# Designing a minibinder against a Bacillota ferredoxin

Target ferredoxin: MVGRREAVVTNDCVACGNCVTYCPVGAIEIAYGMYANVTSKKCIGCGRCERACPADVIKMVLRTEVSV

Starting binder: SKRMEVYKMMTELNKAVNKARGKSYRAYMRVLNKHRKKYKDKEYKDDILDIMDLIIMMLLIMAEAPDSKAARREAKRLHRRAKRKRVRLLNRL

Predicted structure:
Amino acid sequence: MVGRREAVVTNDCVACGNCVTYCPVGAIEIAYGMYANVTSKKCIGCGRCERACPADVIKMVLRTEVSV
Amino acid sequence: SKRMEVYKMMTELNKAVNKARGKSYRAYMRVLNKHRKKYKDKEYKDDILDIMDLIIMMLLIMAEAPDSKAARREAKRLHRRAKRKRVRLLNRL
Repeated sequence: MVGRREAVVTNDCVACGNCVTYCPVGAIEIAYGMYANVTSKKCIGCGRCERACPADVIKMVLRTEVSV
Repeated sequence: SKRMEVYKMMTELNKAVNKARGKSYRAYMRVLNKHRKKYKDKEYKDDILDIMDLIIMMLLIMAEAPDSKAARREAKRLHRRAKRKRVRLLNRL
């Protein structure tokens, strides 16, 4: 079951990978060694990645797809 | 191309660092030293290794004191340095 919120990673991400280990559903991976990428349909909206990010570049936002 | 080679090295090093995550400072240093040797003849190796060194420092600080405001402030300083170095590197490609 997906939540009403999803994690979004900003362009400031430096791909430290800390968030990957905290995601309970495996929704996050590192792309190109450059940034974290969140698979929206896997994300349950728990916020663990936001709390784990030492750079505060991950934000929990309302899903636009829920309204669409 | 130079850009694709940099991406390959960054991807490779990132994967190795993530595999060492949580093991020890020595495990991270083994990864860096191994890749320093592997990339000895590669253009941009010092930039890539410097960026990853800053990222490892962020990871070590947060592992030691994950709930500390002071640790998060230091991790943010390291993040800004790592991002700045990465932007400069990519702009040269």

Every structure and binding outcome described here is computed, not measured.

## L90R

Is the binder with L90R predicted to be weaker or stronger than the template, the best design so far?

Neither, so the starting design remains the template. Binder L90, on helix 4, rests against target M34, whereas arginine finds no lasting partner. This hydrophobic contact appears dispensable.

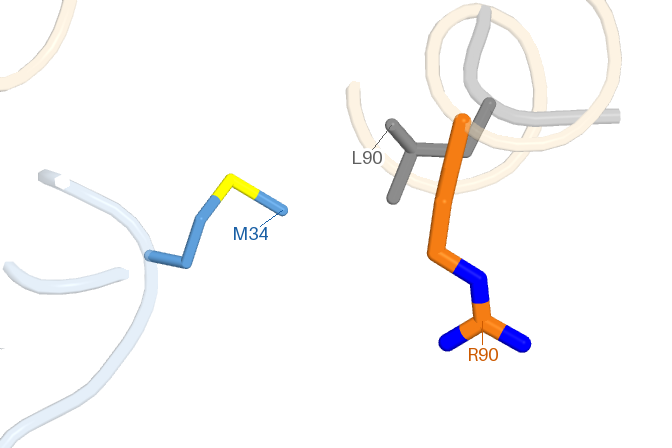
L90R beside target M34, with the old side chain gray, the new one orange and target residues blue. Here and below, any dashes link polar atoms that lie close in one sampled model; a bond that most other predictions lack is treated as absent in the text.

## N14H+R21E+M62E

Assuming the N14H+R21E+M62E variant were built, would it be expected to beat the template at binding?

Probably not; it would fall short. H14 trades a hydrogen bond to the target's A15 backbone for packing, E21 loses arginine's bonds to the C16 and G17 backbone, and E62 only grazes target P54, where methionine packed. Any of these losses could contribute.

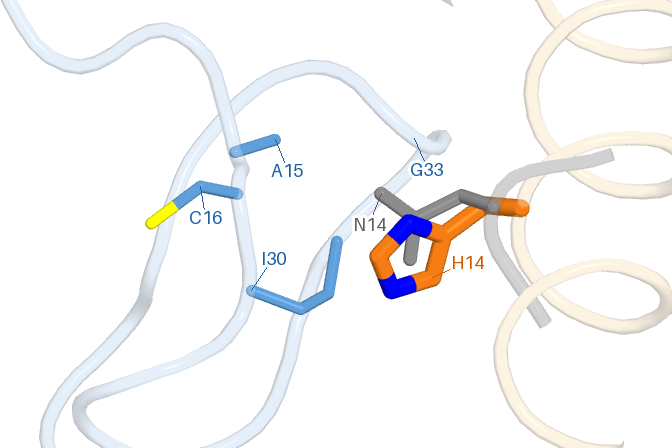
N14H with target A15, C16, I30 and G33.

## R21Y+I55Q+M58E

Were the binder to carry R21Y+I55Q+M58E, how would it fare against the target?

Likely far worse than the template, with no reliable binding arrangement. Besides removing the loop arginine, this variant puts polar groups on helix 3 where I55 covered target V14 and C16 and M58 covered P54, plausibly a poor match for those nonpolar surfaces.

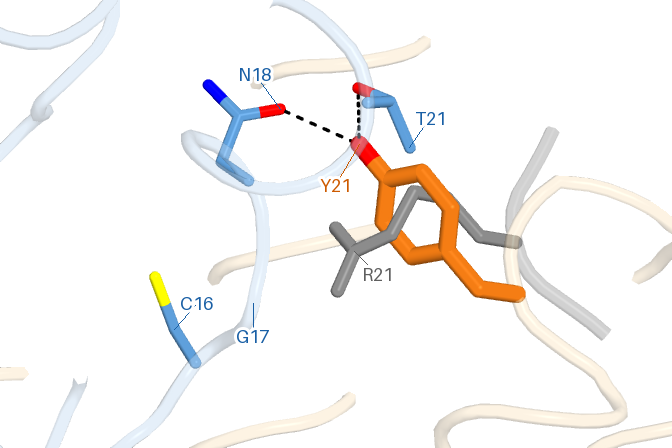
R21Y with target C16, G17, N18 and T21.

## A82L+K83E

Does predicted binding rise after A82L+K83E?

No, it falls. Binder L82 packs against target V14, which alanine scarcely reached. However, E83 replaces a salt bridge to target D12 with two neighboring negative charges, and that repulsion may outweigh the added packing.

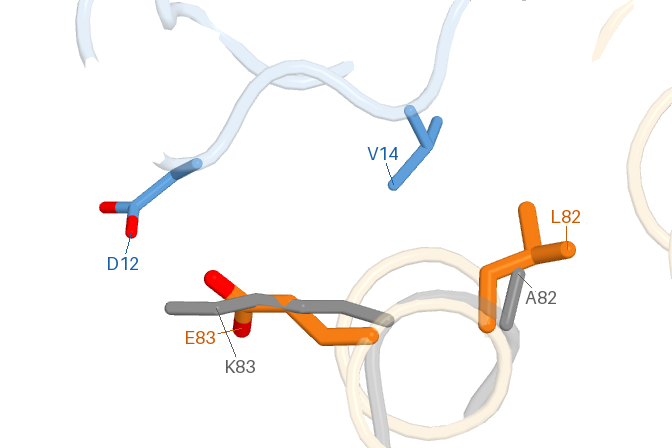
K83E and A82L with target D12 and V14.

## R21E+I55F+A75V

For binding, is the R21E+I55F+A75V variant a predicted upgrade or downgrade?

A large downgrade, with no convincing placement on the target. The binder gives up R21 and gains bulk at position 55, against target V14 and C16, and position 75, near P54. Crowding is possible, but the effects cannot be separated.

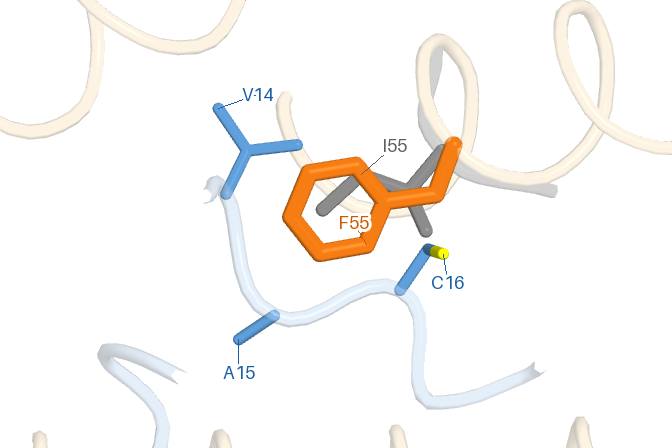
I55F with target V14, A15 and C16.

## N14V+R72Y

Is the binder with N14V+R72Y predicted to be weaker or stronger?

Weaker, and its position is uncertain. In the template, N14 hydrogen-bonds to the target backbone at A15, and R72 at R51 and C53. Valine has no polar side chain, and tyrosine is unlikely to reproduce arginine's multiple bonds.

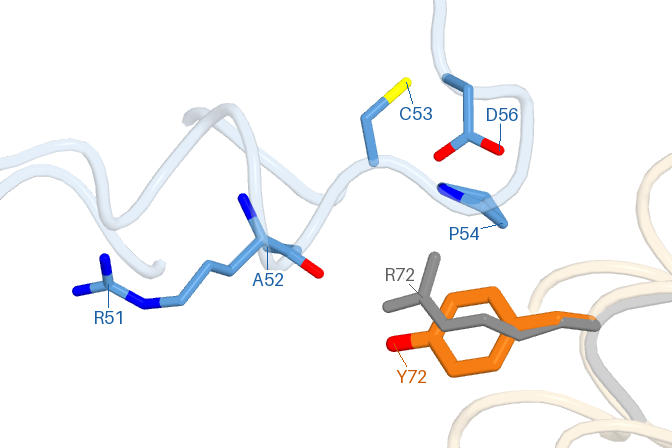
R72Y, overlaid on the template's pose, with target R51, A52, C53, P54 and D56.

## M58F+A82Y+R86K

If built, would the M58F+A82Y+R86K variant be expected to outdo the template at binding?

Probably not; it would fall short, and it lacks a dependable modelled fit. Aromatic rings replace binder M58, on target P54, and A82, near V14, where they may be too bulky. Lysine keeps the charge of R86, which bonds to the target's C13 and M34 backbone.

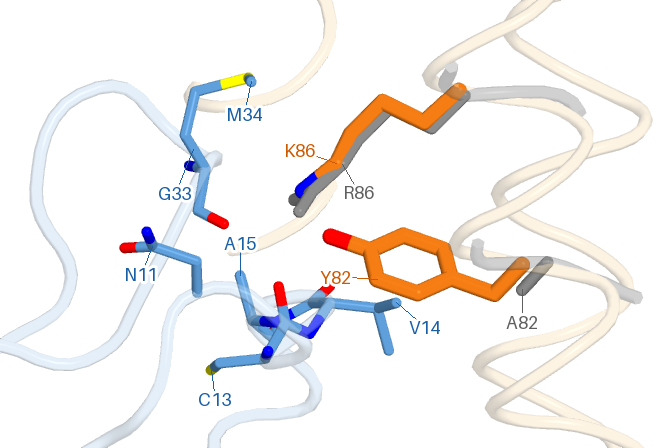
R86K and A82Y, overlaid on the template's pose, with target N11, C13, V14, A15, G33 and M34.

## K76Y+R86P

How would a binder carrying K76Y+R86P fare against the template?

Likely far worse, with no trustworthy pose. Tyrosine cannot replace binder K76's salt bridge to target D56. Proline cannot donate R86's hydrogen bonds and may also distort helix 4.

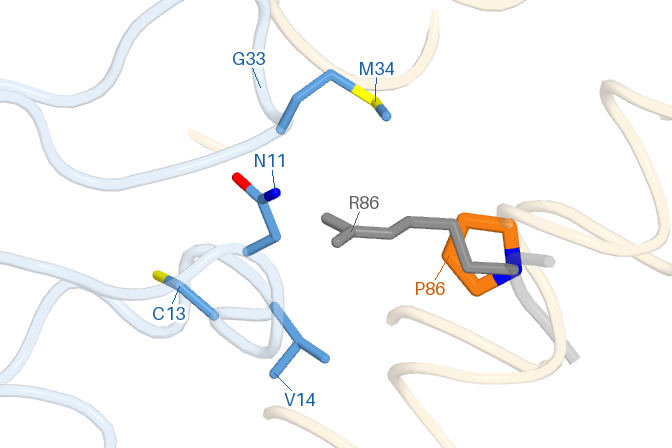
R86P, overlaid on the template's pose, with target N11, C13, V14, G33 and M34.

## D53E

Does predicted binding rise after D53E?

No, it stays flat, and the template is unchanged. Neither acid at this position on binder helix 3 holds a contact with the target. Binder K83 picks up packing on target V14, without evident benefit.

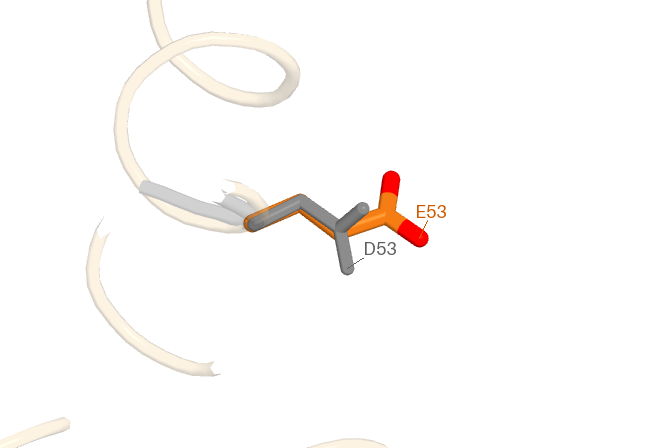
D53E, with no target residue near enough to draw.

## L59Q+L90K

Is the L59Q+L90K variant a predicted upgrade or downgrade for binding?

A downgrade. Binder Q59 exchanges packing on target C16 and N18 for a hydrogen bond to the C16 backbone, while binder R21 loses its own bond there. K90 lets go of target M34, but L90R did so harmlessly, making L59Q the likelier cause.

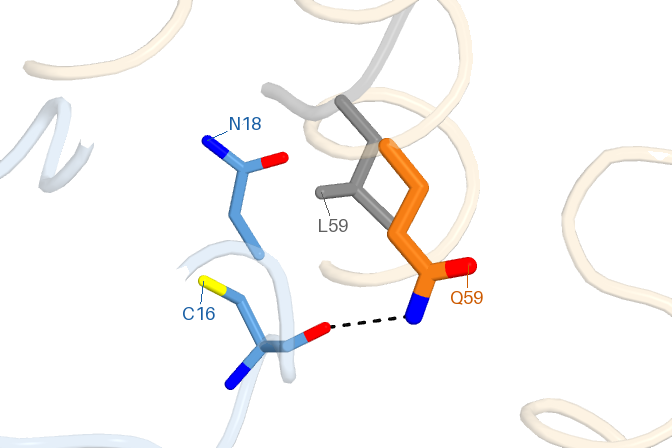
L59Q with target C16 and N18.

## N14D+L90M

Is the binder with N14D+L90M expected to be weaker or stronger?

Much weaker, with no clear docking position. Methionine keeps position 90 hydrophobic, so suspicion falls on binder D14. Aspartate lacks the hydrogen-bond donor of asparagine and brings a charge close to target A15 and G33.

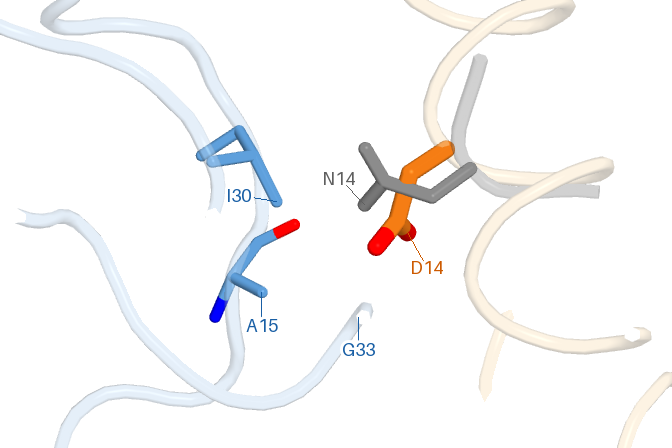
N14D with target A15, I30 and G33.

## T11S+I55K+H79N

Assuming the T11S+I55K+H79N variant were built, would it be predicted to bind better than the template?

Most likely, yes, and it becomes the template. Binder K55 keeps isoleucine's packing on target V14 and C16 and adds hydrogen bonds to the V14, A15 and G33 backbone. Lysine's long nonpolar stem and charged tip may suit this site better than glutamine or phenylalanine.

Binder N79 preserves histidine's bond to the target's D12 backbone, while S11 gives up threonine's bonds to Y32 and G33 and simply packs on Y32. Binder R21 shifts to bond with target N18 and T21. No single mutation can be credited.

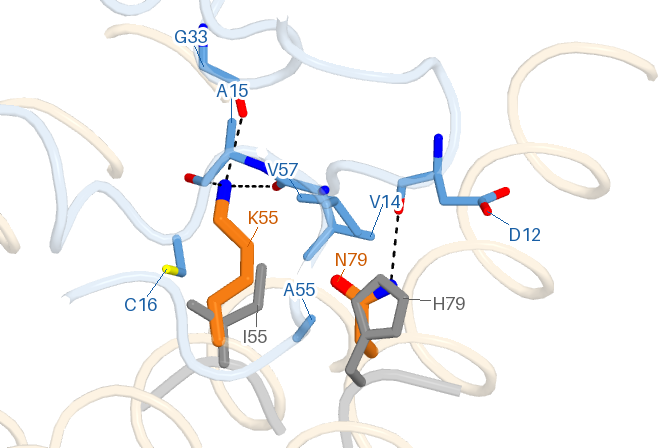
H79N and I55K with target D12, V14, A15, C16, G33, A55 and V57.

## Y7V+R21Y+A75I

Were the binder to carry Y7V+R21Y+A75I, how would it compare with the new template?

Likely far worse, and it cannot be placed with confidence. Valine shrinks the binder side chain covering target Y32 and M34, tyrosine displaces the arginine bonded to N18 and T21, and isoleucine may crowd P54, which alanine already touches.

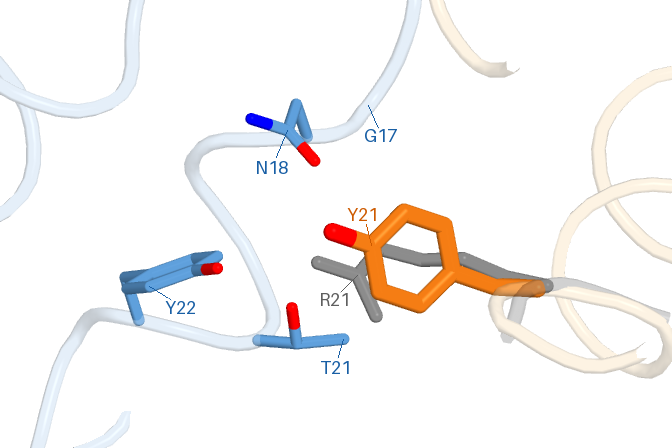
R21Y, overlaid on the template's pose, with target G17, N18, T21 and Y22.

## I56S

Does predicted binding rise after I56S?

Yes, it rises, and I56S joins the template. Neither residue at this helix 3 position steadily touches the target. Elsewhere, binder N18 gains a hydrogen bond to the target's C16 backbone, while binder K55 and M58 stop packing on C16. The effect is presumably indirect, and the contacts do not settle its cause.

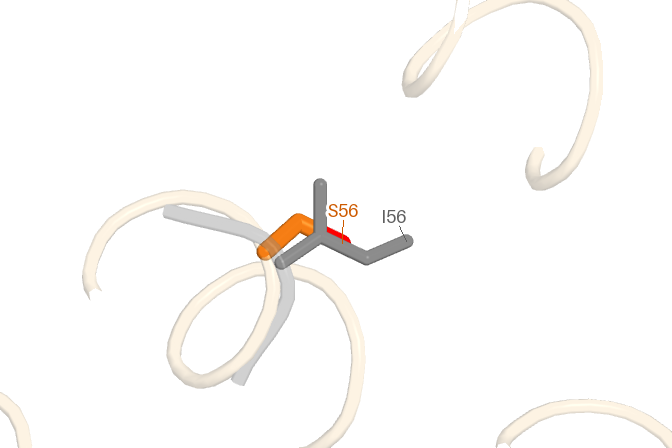
I56S, with no target residue within drawing range.

## L59A+M62I+A75L

For binding, is the L59A+M62I+A75L variant an expected upgrade or downgrade?

A large downgrade. Binder A59 no longer reaches target C16 and N18, I62 loses methionine's contact with A52, and L75 still packs on P54. The binder's hydrogen bonds from N18 to target C16 and from R21 to target T21 also disappear. Poorer packing along helix 3 may be responsible.

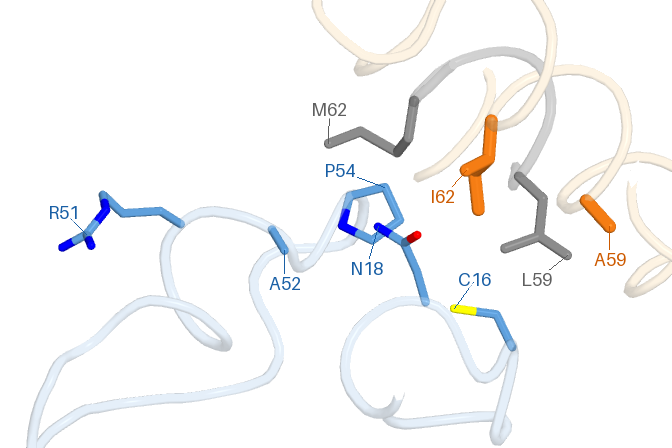
M62I and L59A with target C16, N18, R51, A52 and P54.

## I48T+R86K

Is the binder with I48T+R86K predicted to be weaker or stronger?

Stronger, so both mutations enter the template. Binder K86 retains arginine's bonds to the target's C13 and M34 backbone, and binder K83 gains one to the N11 backbone. Position 48 has no stable target contact before or after, and either mutation could supply the gain. Since lysine is tolerated here, the aromatic rings look the likelier problem in M58F+A82Y+R86K.

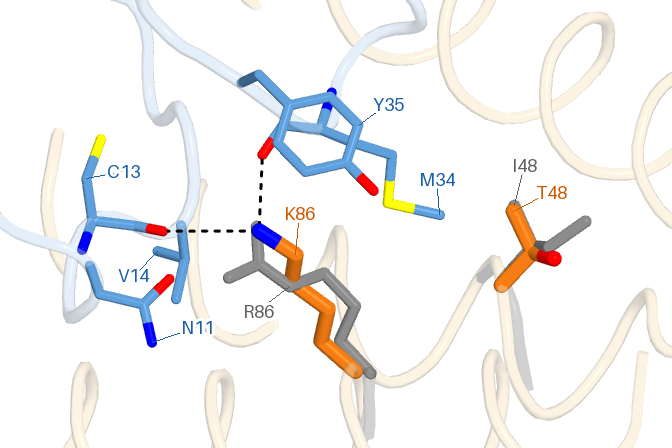
R86K and I48T with target N11, C13, V14, M34 and Y35.

## R21Y+R72E+L90S

If built, would the R21Y+R72E+L90S variant be expected to beat the template at binding?

Probably not; it would fall far short, with no credible pose. Binder L90 only brushes target M34 and Y35, so the arginines probably matter more. R21's bonds to target N18 and T21 are at stake, and glutamate cannot donate R72's bonds to the R51 and C53 backbone.

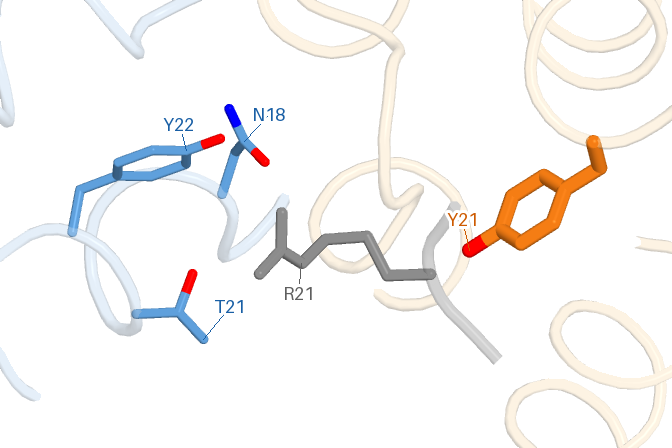
R21Y, overlaid on the template's pose, with target N18, T21 and Y22.

## What this target wants from a binder

The best design carries T11S+I48T+I55K+I56S+H79N+R86K. It has a confidently modelled interface and is predicted to bind far better than the starting design.

Final binder: SKRMEVYKMMSELNKAVNKARGKSYRAYMRVLNKHRKKYKDKEYKDDTLDIMDLKSMMLLIMAEAPDSKAARREAKRLNRRAKRKKVRLLNRL

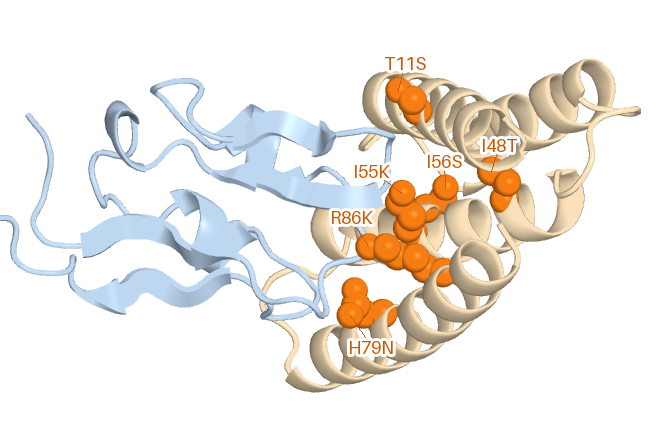
The final complex, with the target pale blue, the binder pale orange and mutated side chains as orange spheres.

The predictions favor hydrogen-bond donors facing the target's exposed loop backbone: binder N14, N18, K55, R72, N79 and K86. They also favor R21 beside target N18 and T21, and lysines at 76 and 83 opposite target D56 and D12.

Packing completes the interface. Binder Y7 and M10 cover target M34, L59 rests on C16 and N18, and M58 and M62 meet P54. Small alanines appear to suit positions 75 and 82. Position 90 tolerates arginine, and serine is favored at 56 despite making no steady contact.

The predictions argue against an acid facing target D12, proline at binder position 86, extra bulk at 75 or 82, and replacing N14, R21, L59 or R72. These cautions are inferences, since each comes from variants with several mutations.